The binder covers a surface of a DUF503 domain-containing protein from a Syntrophomonadaceae bacterium where a helix, a neighbouring strand and nearby loops present a mix of aromatic and acidic side chains. Every effect described here comes from scoring a computer-predicted structure, and none has been confirmed by experiment.

Target sequence: MFVAYGKAEIYLPYSQSLKDKRMLVKGVIDRLRKRFSISVAEIDCHELRQRSIIGFSLVSHQNRDLENFLHVIEETLYFYSDQMEITSFHYEINDVFTP

Starting antibody Fv: VH: DVQLQESGPSLVKPSQTLSLTCSVTGDSVSTQVLSWIRKFPGNRLEYMGYVLSTGYTYYNPSLKSRISITRDTSKNQYYLDLNSVTTEDTATYYCANLKLKYWGQGTLVTVSA VL: DIVLTQSPATLSVTPGNSVSLSCRASQSVGTSLHWYQQKSHESPRLLIKAASNLESGIPSRFSGSGSGTDFTLSINSVETEDFGMYFCQQNYERLLTFGGGTKLEIK

Folding the sequences together gives this model.
């Protein structure tokens, strides 16, 4: 079984409040959930009005499937909003529970 | 504080491959994903494509299969190859981050016999 | 391709006066329209992001407005350092496109 997991760091230069930040972050999280069978959430910077870190994970029986999903996830994050900058994107793919 | 700098030959002959390097220095937090843009004589700007941190690329359809954008993360370098050039590929070439906030200085490449 | 049409092509202005630059998109781009300044022998400089957001370090005399297909860059009380080329750019789709530019010059 292959597992992909990672995180993205987000900067929101125009956000004036935690409400503004949370609306954008929730929006991109909801977009990812609609496109993929993905576990995704804000995992850090919850109280910062201009920063967020989201974490995610996916599984597949093939490494290639996860590679394809990861590039679409990264592209989705980068193009979600002009009011959002993706400052880093990190991931790993591991083969786990091999017989 | 991020700096981008293009490098490569300033003169290329028709039918050859144009090869450029973009070097990234300073705080690189916002430059994991890089774009190439060119400006023709007469001030027309053309977006050429990007490479994601996963290695996935998008290319302007007008460049078809002539273009290749690659990266070497260990060197913080990004590369543009444009095959089979003609005089119409004469332009100033820029690298920039995906959102086009940080730009290199640009390098003029002339395609001439 | 989304075509961006800028007008006028050239705008002559006396310093101290105010000007407006127009960008029209061939289809709706929502607010995914950005403004750049480019002076001779320099790289483009981002002025306005997402139609109306002033970038850090850009003088407050610059402002942007519009949505959909019609966009305006306004410069209130033009200064001599403002002369040069101005481009609009859309990122509504993956193929980014630029307008043909407006040259702002001294009258």
């Amino acid at each position: 079984m292959f597992v992909a997991y990672g995180k993205a760091e987000i900067y929101l230069p125009y956000s004036q409040s935690l409400k503004d930040k949370r609306m954008l972050v929730k929006g991109v999280i909801d977009r990812l959930r609609k496109r993929f069978s993905i576990s995704v959430a804000e995992i850090d910077c919850h109280e910062l009005r201009q920063r967020s870190i989201i974490g995610f994970s996916l599984v597949s029986h093939q490494n290639r499937d996860l590679e394809n999903f990861l590039h679409v996830i990264e592209e989705t994050l980068y193009f979600y909003s002009d009011q959002m900058e993706i400052t880093s994107f990190h991931y790993e793919i591991n083969d786990v529970f091999t017989p | 504080d991020v700096q981008l700098q293009e490098s490569g030959p300033s003169l290329v002959k028709p039918s050859q491959t144009l090869s450029l390097t973009c070097s990234v220095t300073g705080d690189s937090v916002s430059t994991q994903v890089l774009s190439w843009i060119r400006k023709f004589p007469g001030n027309r700007l053309e977006y050429m494509g990007y490479v994601l941190s996963t290695g996935y690329t998008y290319y302007n359809p007008s460049l078809k299969s002539r273009i290749s954008i690659t990266r070497d993360t260990s060197k913080n370098q990004y590369y543009l190859d444009l095959n089979s050039v003609t005089t119409e590929d004469t332009a100033t070439y820029y690298c920039a981050n995906l959102k086009l906030k940080y730009w290199g200085q640009g390098t003029l490449v002339t395609v001439s016999a | 391709d989304i075509v961006l049409t800028q007008s006028p092509a050239t705008l002559s202005v006396t310093p101290g006066n105010s000007v407006s630059l127009s960008c029209r998109a061939s289809q709706s781009v929502g607010t995914s329209l950005h403004w750049y300044q480019q002076k001779s022998h320099e790289s483009p400089r981002l002025l306005i992001k997402a139609a109306s957001n002033l970038e850090s370090g850009i003088p407050s005399r610059f402002s942007g407005s519009g949505s959909g297909t019609d966009f305006t860059l306004s410069i209130n009380s033009v200064e001599t350092e403002d002369f040069g080329m101005y481009f609009c750019q859309q990122n509504y789709e993956r193929l980014l496109t630029f307008g043909g530019g407006t040259k702002l010059e001294i009258k």

Binder residues carry H: for the heavy chain or L: for the light, and target residues have no prefix. Numbering runs sequentially along each chain and follows no antibody scheme. Each variant is built on, and compared with, the incumbent, the best design so far.

## Variant 1: L:N53G

L:Asn53, in CDR-L2, rests against Tyr14 in a target loop. With L:N53G, the binder is predicted to bind more weakly than the incumbent. Glycine makes no lasting contact, and L:Ser32 and L:His34 also lose hold of Asp82. A side chain against Tyr14 probably helps steady the light chain.

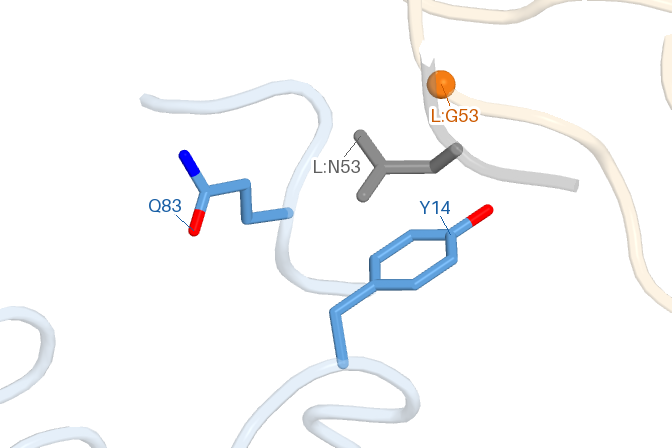
L:N53G near Tyr14 and Gln83, with the old side chain gray, the new one orange and target residues blue. In every panel, a dashed line is a polar contact in that particular model; the description keeps to bonds found in a majority of the models.

## Variant 2: H:K101T and L:A50R

H:Lys101 in CDR-H3 only grazes Glu85, as L:Ala50 in CDR-L2 does Asp82. Together, H:K101T and L:A50R make the modelled binder stick much less tightly. The threonine loses contact. The arginine lies against Asp82 without forming a salt bridge, while L:Ser32 and L:His34 lose that residue. Crowding around Asp82 is a plausible cause, though the changes are not separated.

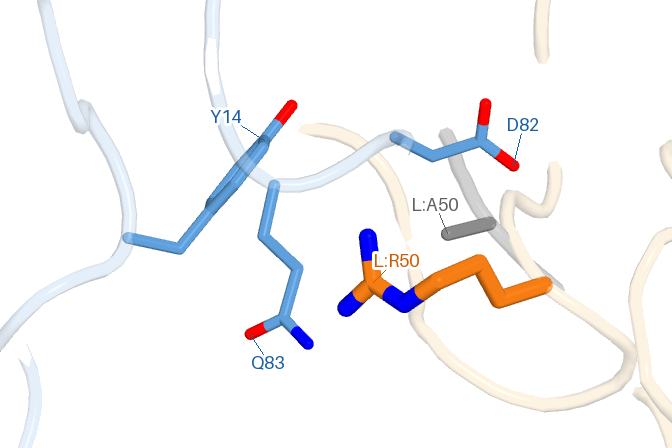
L:A50R beside Tyr14, Asp82 and Gln83.

## Variant 3: H:K101S and L:N53R

H:K101S removes the same light touch on Glu85, and L:N53R lengthens the residue lying on Tyr14. This variant is expected to bind about as tightly as the incumbent. The serine makes no steady contact, while the arginine keeps Tyr14 and hydrogen-bonds to Gln83. Lost contacts with Asp82, Thr87 and Phe89 may cancel that gain.

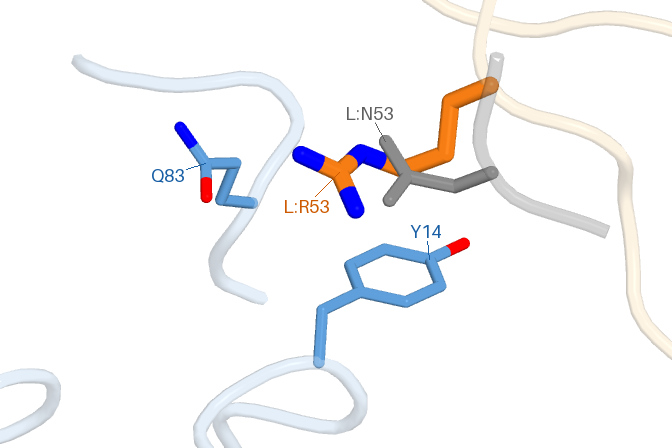
L:N53R with Tyr14 and Gln83.

## Variant 4: H:S53D and L:N53H

H:Ser53, in CDR-H2, hydrogen-bonds to the helix residue Glu74 through backbone and side chain, and L:Asn53 lies on Tyr14. With H:S53D and L:N53H, predicted binding drops. The histidine keeps Tyr14, but the aspartate retains only the backbone bond and brings a negative charge close to Glu74. Repulsion is the likelier culprit, although neither change is tested alone.

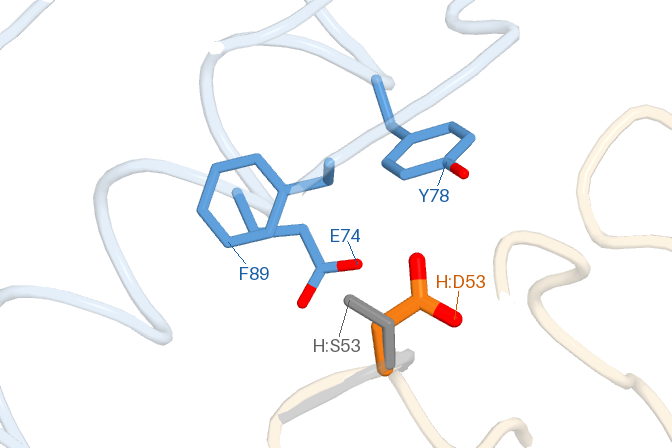
H:S53D among Glu74, Tyr78 and Phe89.

## Variant 5: L:N91S

L:Asn91, in CDR-L3, hydrogen-bonds to Asp82. The L:N91S binder is computed to bind more strongly and becomes the incumbent. Serine makes the same bond, so the contacts alone do not explain the gain. A shorter donor may simply fit better beside Asp82.

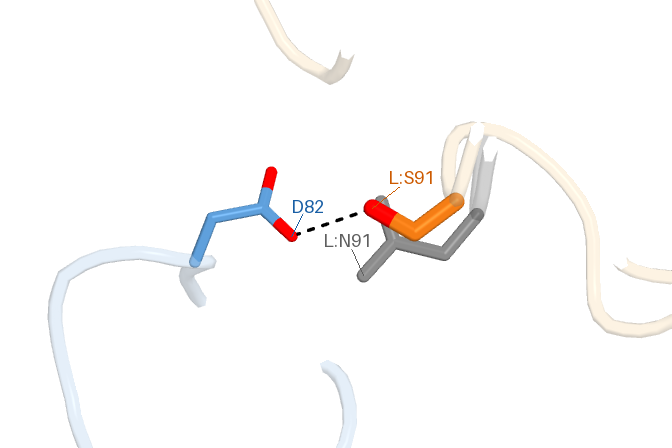
L:N91S next to Asp82.

## Variant 6: H:L52R and H:S53N

In CDR-H2, H:Leu52 lies across Glu74 and Glu75, and H:Ser53 bonds to Glu74. H:L52R with H:S53N leaves the binder sticking far less tightly in the prediction. No reliable pose emerges, so new contacts cannot be read. Arginine might seem suited to the glutamates, but the leucine's snug fit may matter more than charge. The asparagine could also contribute.

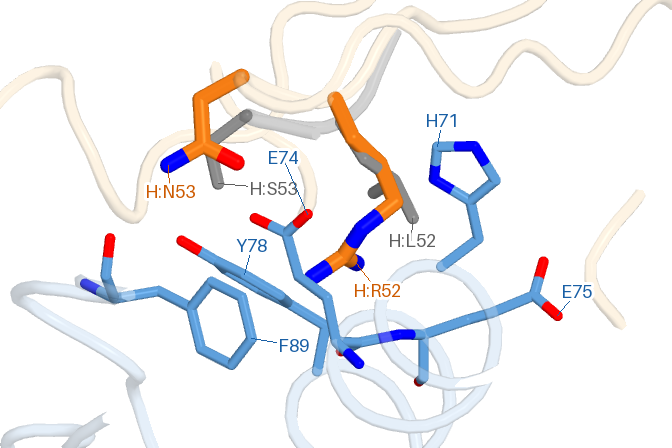
H:L52R and H:S53N laid onto the earlier design's pose, near His71, Glu74, Glu75, Tyr78 and Phe89.

## Variant 7: H:K99W

H:Lys99, in CDR-H3, hydrogen-bonds to the backbone of Tyr78 and Ser81. The H:K99W variant is modelled as binding about as tightly as the incumbent, and is not kept. Tryptophan instead settles against Tyr78, Glu85 and Ile86, apparently trading polar bonds for packing of similar worth.

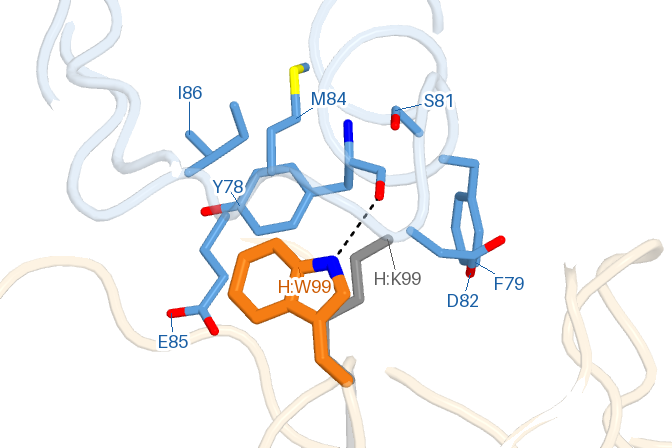
H:K99W with Tyr78, Ser81, Glu85 and Ile86.

## Variant 8: H:T54V and H:L98R

H:Thr54, in CDR-H2, nestles among Leu70, His71 and Tyr91 and hydrogen-bonds to His71 and Glu74. H:Leu98, in CDR-H3, covers Tyr78 and Phe79. With H:T54V and H:L98R, computed binding falls. Valine keeps the packing and the backbone bond to Glu74 but has no hydroxyl, and arginine places a charge against the aromatic pair. Either could be costly.

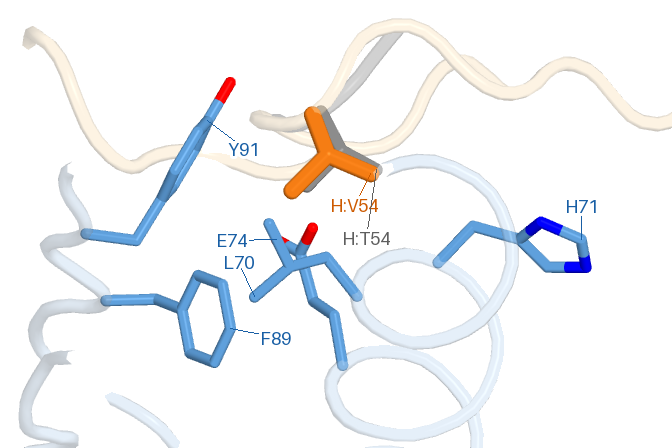
H:T54V among Leu70, His71, Glu74, Phe89 and Tyr91.

## Variant 9: H:V33M

H:Val33, in CDR-H1, sits against Tyr78. With H:V33M, the binder is predicted to bind more weakly than the incumbent. Methionine still meets Tyr78 and also reaches Glu74. The extra contact brings no benefit, which suggests that space against the helix is limited.

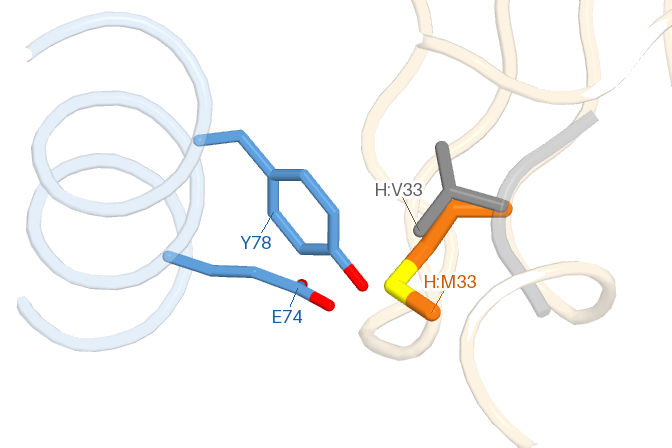
H:V33M beside Glu74 and Tyr78.

## Variant 10: H:T31W and H:Y56E

H:Thr31 in CDR-H1 hydrogen-bonds to the backbone of Thr87, and H:Tyr56 in CDR-H2 leans on His71. H:T31W and H:Y56E make the modelled binder stick less tightly. Tryptophan finds no stable partner. Glutamate still meets His71, but replaces a ring with an acid beside an acidic helix. Both changes may contribute.

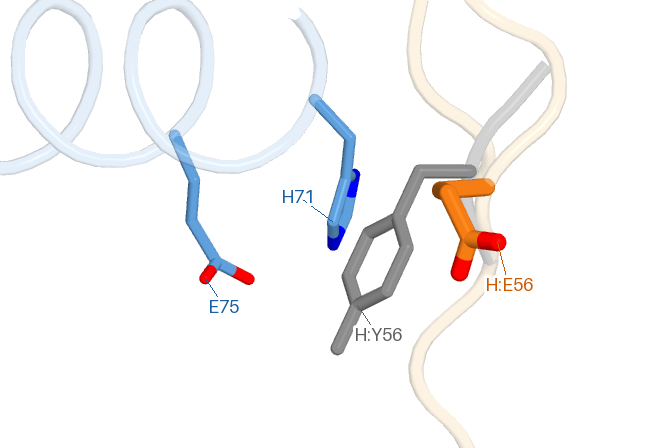
H:Y56E near His71 and Glu75.

## Variant 11: L:A50F

L:Ala50 makes only glancing contact with Asp82. The L:A50F variant is expected to bind far less tightly than the incumbent, and its placement on the target is uncertain. Taken with the arginine in variant 2, this suggests there is little room for a large side chain here.

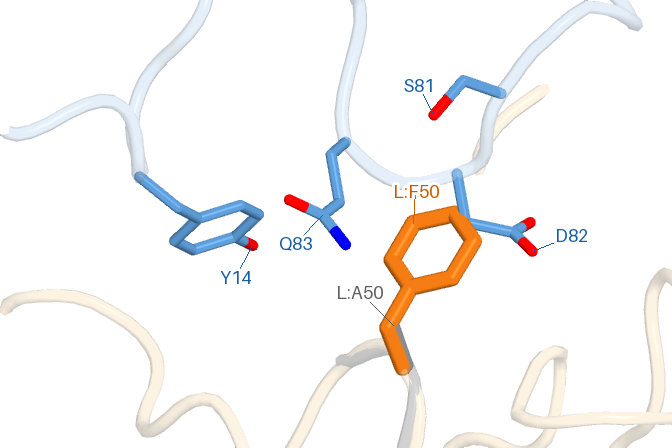
L:A50F laid onto the earlier design's pose, near Tyr14, Ser81, Asp82 and Gln83.

## Variant 12: L:E55F

L:Glu55, in CDR-L2, hydrogen-bonds to Tyr14. With L:E55F, predicted binding holds steady, and the incumbent stays. Phenylalanine makes no lasting contact, while other contacts rearrange and H:Lys99 gains a salt bridge to Asp82. The bond to Tyr14 seems dispensable, or else the rearrangement compensates.

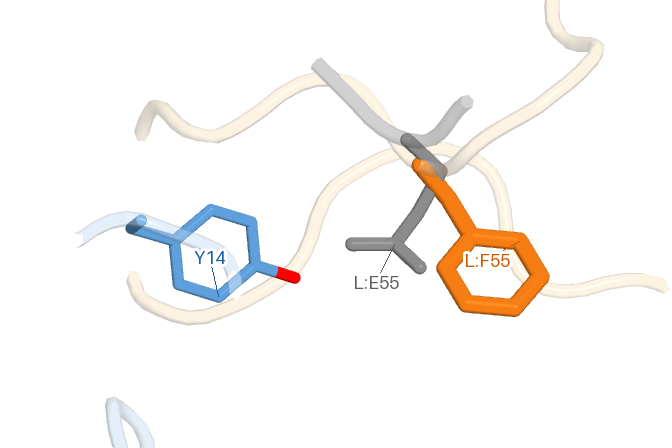
L:E55F next to Tyr14.

## Variant 13: H:Y50D and H:T54N

H:Tyr50, in CDR-H2, hydrogen-bonds to Glu75 and rests on Phe79, while H:Thr54 bonds to His71 and Glu74 beside Leu70 and Tyr91. With H:Y50D and H:T54N, the binder is computed to bind more weakly. The aspartate scarcely reaches Phe79, and the asparagine keeps only packing on His71. H:Leu52 and H:Ser53 also lose contacts with Glu74, so the pair probably loosens the whole loop.

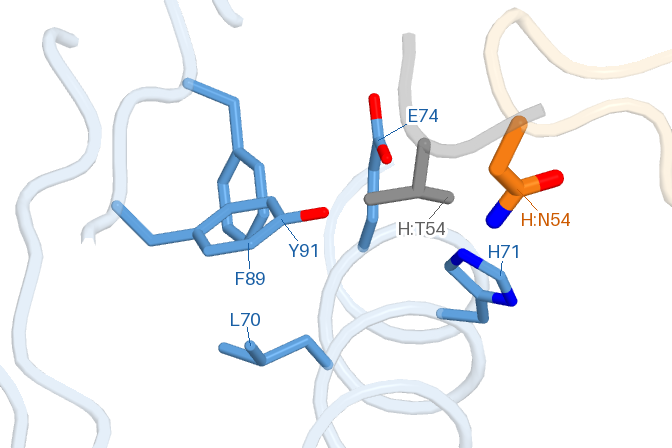
H:T54N among Leu70, His71, Glu74, Phe89 and Tyr91.

## Variant 14: H:L52H

H:L52H replaces only the leucine that spans Glu74 and Glu75. It makes the binder stick far less tightly in the prediction, with no trustworthy pose. As with arginine in variant 6, a more polar residue of different shape seems unable to match leucine's fit against the helix.

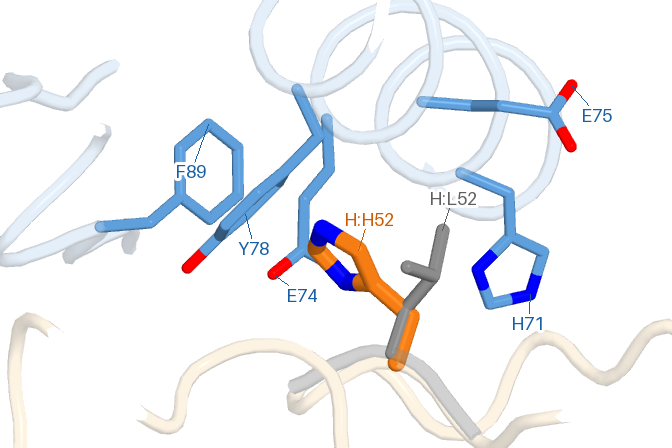
H:L52H laid onto the earlier design's pose, near His71, Glu74, Glu75, Tyr78 and Phe89.

## Variant 15: H:V33A and H:K99Q

H:Val33 touches Tyr78, and H:Lys99 bonds to the backbone of Tyr78 and Ser81. The variant with H:V33A and H:K99Q is modelled as binding more tightly and becomes the incumbent. Alanine still meets Tyr78, and glutamine lies against Tyr78 and Glu85, although L:Glu55 now sits near the like charge of Glu85. Less bulk at H:33 may let the helix seat better, consistent with variant 9, but neither change can be credited alone.

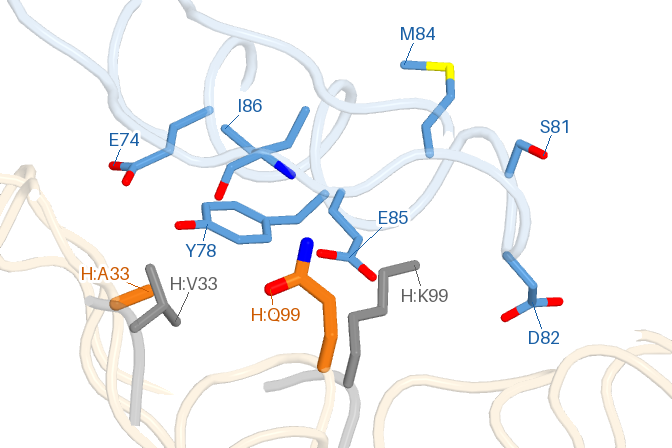
H:V33A and H:K99Q with Glu74, Tyr78, Ser81 and Glu85.

## Variant 16: H:Q32N and H:L98M

H:Gln32, in CDR-H1, now only brushes Tyr78, and H:Leu98 covers Tyr78 and Phe79. With H:Q32N and H:L98M, predicted binding rises, and both are carried forward. Asparagine skims Tyr78, Thr87 and Ser88, and methionine keeps the aromatic pair. H:Thr31 gains a backbone-to-backbone hydrogen bond with Phe89 and H:Leu52 reaches Tyr78, though H:Thr54 loses its bond to His71. The pair may help the heavy chain settle against helix and strand.

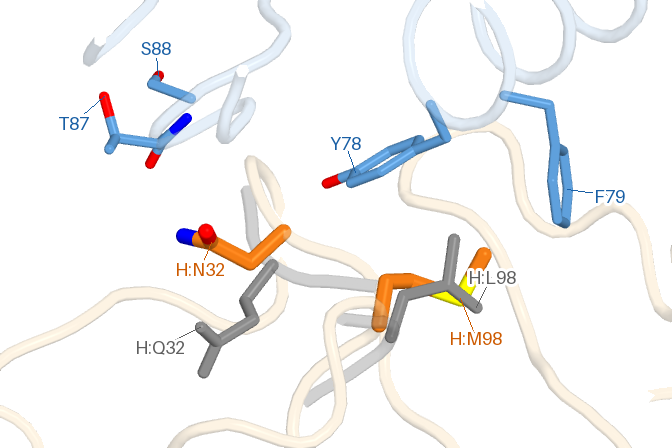
H:Q32N and H:L98M with Tyr78, Phe79, Thr87 and Ser88.

## Variant 17: H:S53N and L:R94P

H:Ser53 now bonds to Glu74 and the backbone of Phe89. L:Arg94, in CDR-L3, forms a salt bridge with Glu75 and lies on Phe79. With H:S53N and L:R94P, the binder is expected to bind more weakly than the incumbent. Asparagine keeps Phe89 but loses the side-chain bond to Glu74, and proline makes no steady contact. Weaker pairing with the helix glutamates is the likely cause.

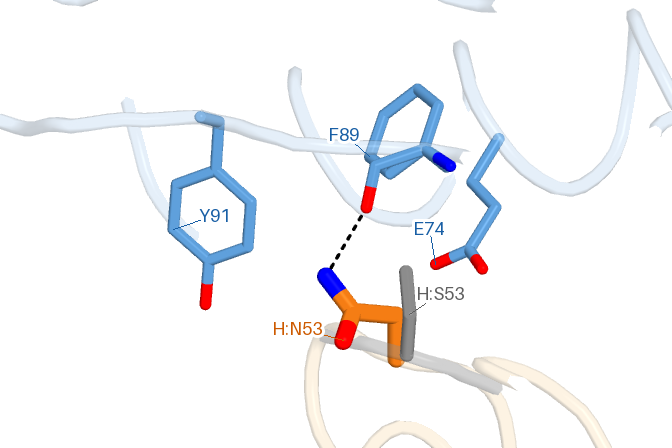
H:S53N among Glu74, Phe89 and Tyr91.

## Variant 18: H:Y50G and H:Y56Q

H:Tyr50 engages Glu75 and Phe79, and H:Tyr56 rests on His71. H:Y50G and H:Y56Q make the modelled binder stick much less tightly. Glutamine still touches His71, but glycine contacts nothing, and the H:Thr31 bond to Phe89 disappears. Losing both rings probably leaves the helix poorly covered.

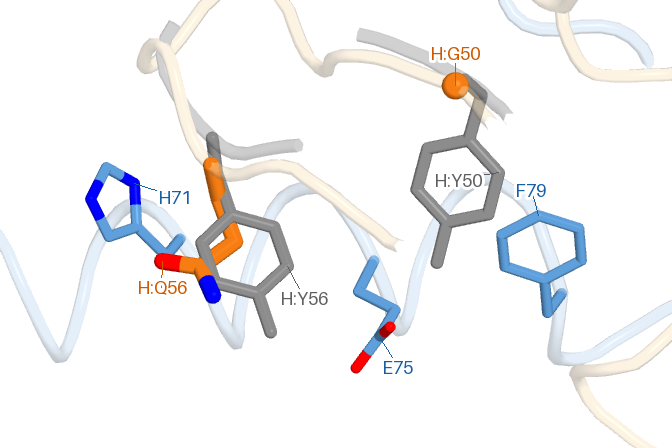
H:Y50G and H:Y56Q near His71, Glu75 and Phe79.

## The resulting design

The best design is variant 16, which carries H:Q32N, H:V33A, H:L98M, H:K99Q and L:N91S. Its interface is modelled with confidence, and it is predicted to bind far better than the start.

Final sequence: VH: DVQLQESGPSLVKPSQTLSLTCSVTGDSVSTNALSWIRKFPGNRLEYMGYVLSTGYTYYNPSLKSRISITRDTSKNQYYLDLNSVTTEDTATYYCANMQLKYWGQGTLVTVSA VL: DIVLTQSPATLSVTPGNSVSLSCRASQSVGTSLHWYQQKSHESPRLLIKAASNLESGIPSRFSGSGSGTDFTLSINSVETEDFGMYFCQQSYERLLTFGGGTKLEIK

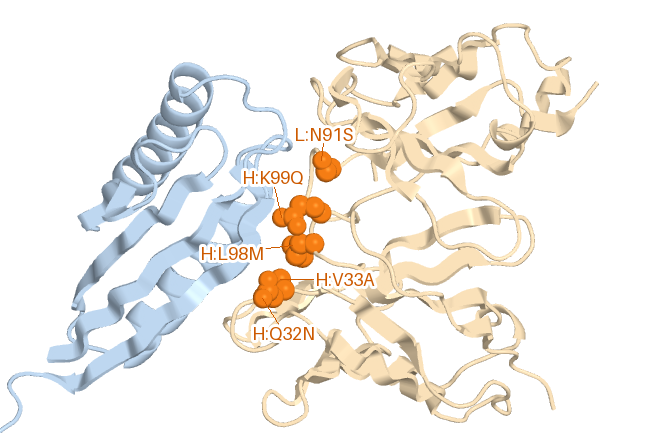
The whole final complex, with the target pale blue, the binder pale orange and side chains that differ from the start as orange spheres.

## What this target wants

On the helix, the predictions favor leucine at H:52 across Glu74 and Glu75, and small hydroxyl residues at H:53 and H:54 for Glu74. They also favor tyrosine at H:50 and H:56 and arginine at L:94 for Glu75. Of these, only the leucine is supported by a single change. Tyr78 and Phe79 appear to suit a small residue at H:33 and a flexible hydrophobic one at H:98, while H:99 tolerates varied chemistry.

On the light-chain side, the predictions favor serine at L:91 bonding to Asp82, a small residue at L:50, and a side chain at L:53 to meet Tyr14. They argue against bulk at L:50 or H:33, large polar replacements at H:52, and acids in CDR-H2 facing the helix glutamates. The predicted gains all come from modest changes that preserve the helix contacts.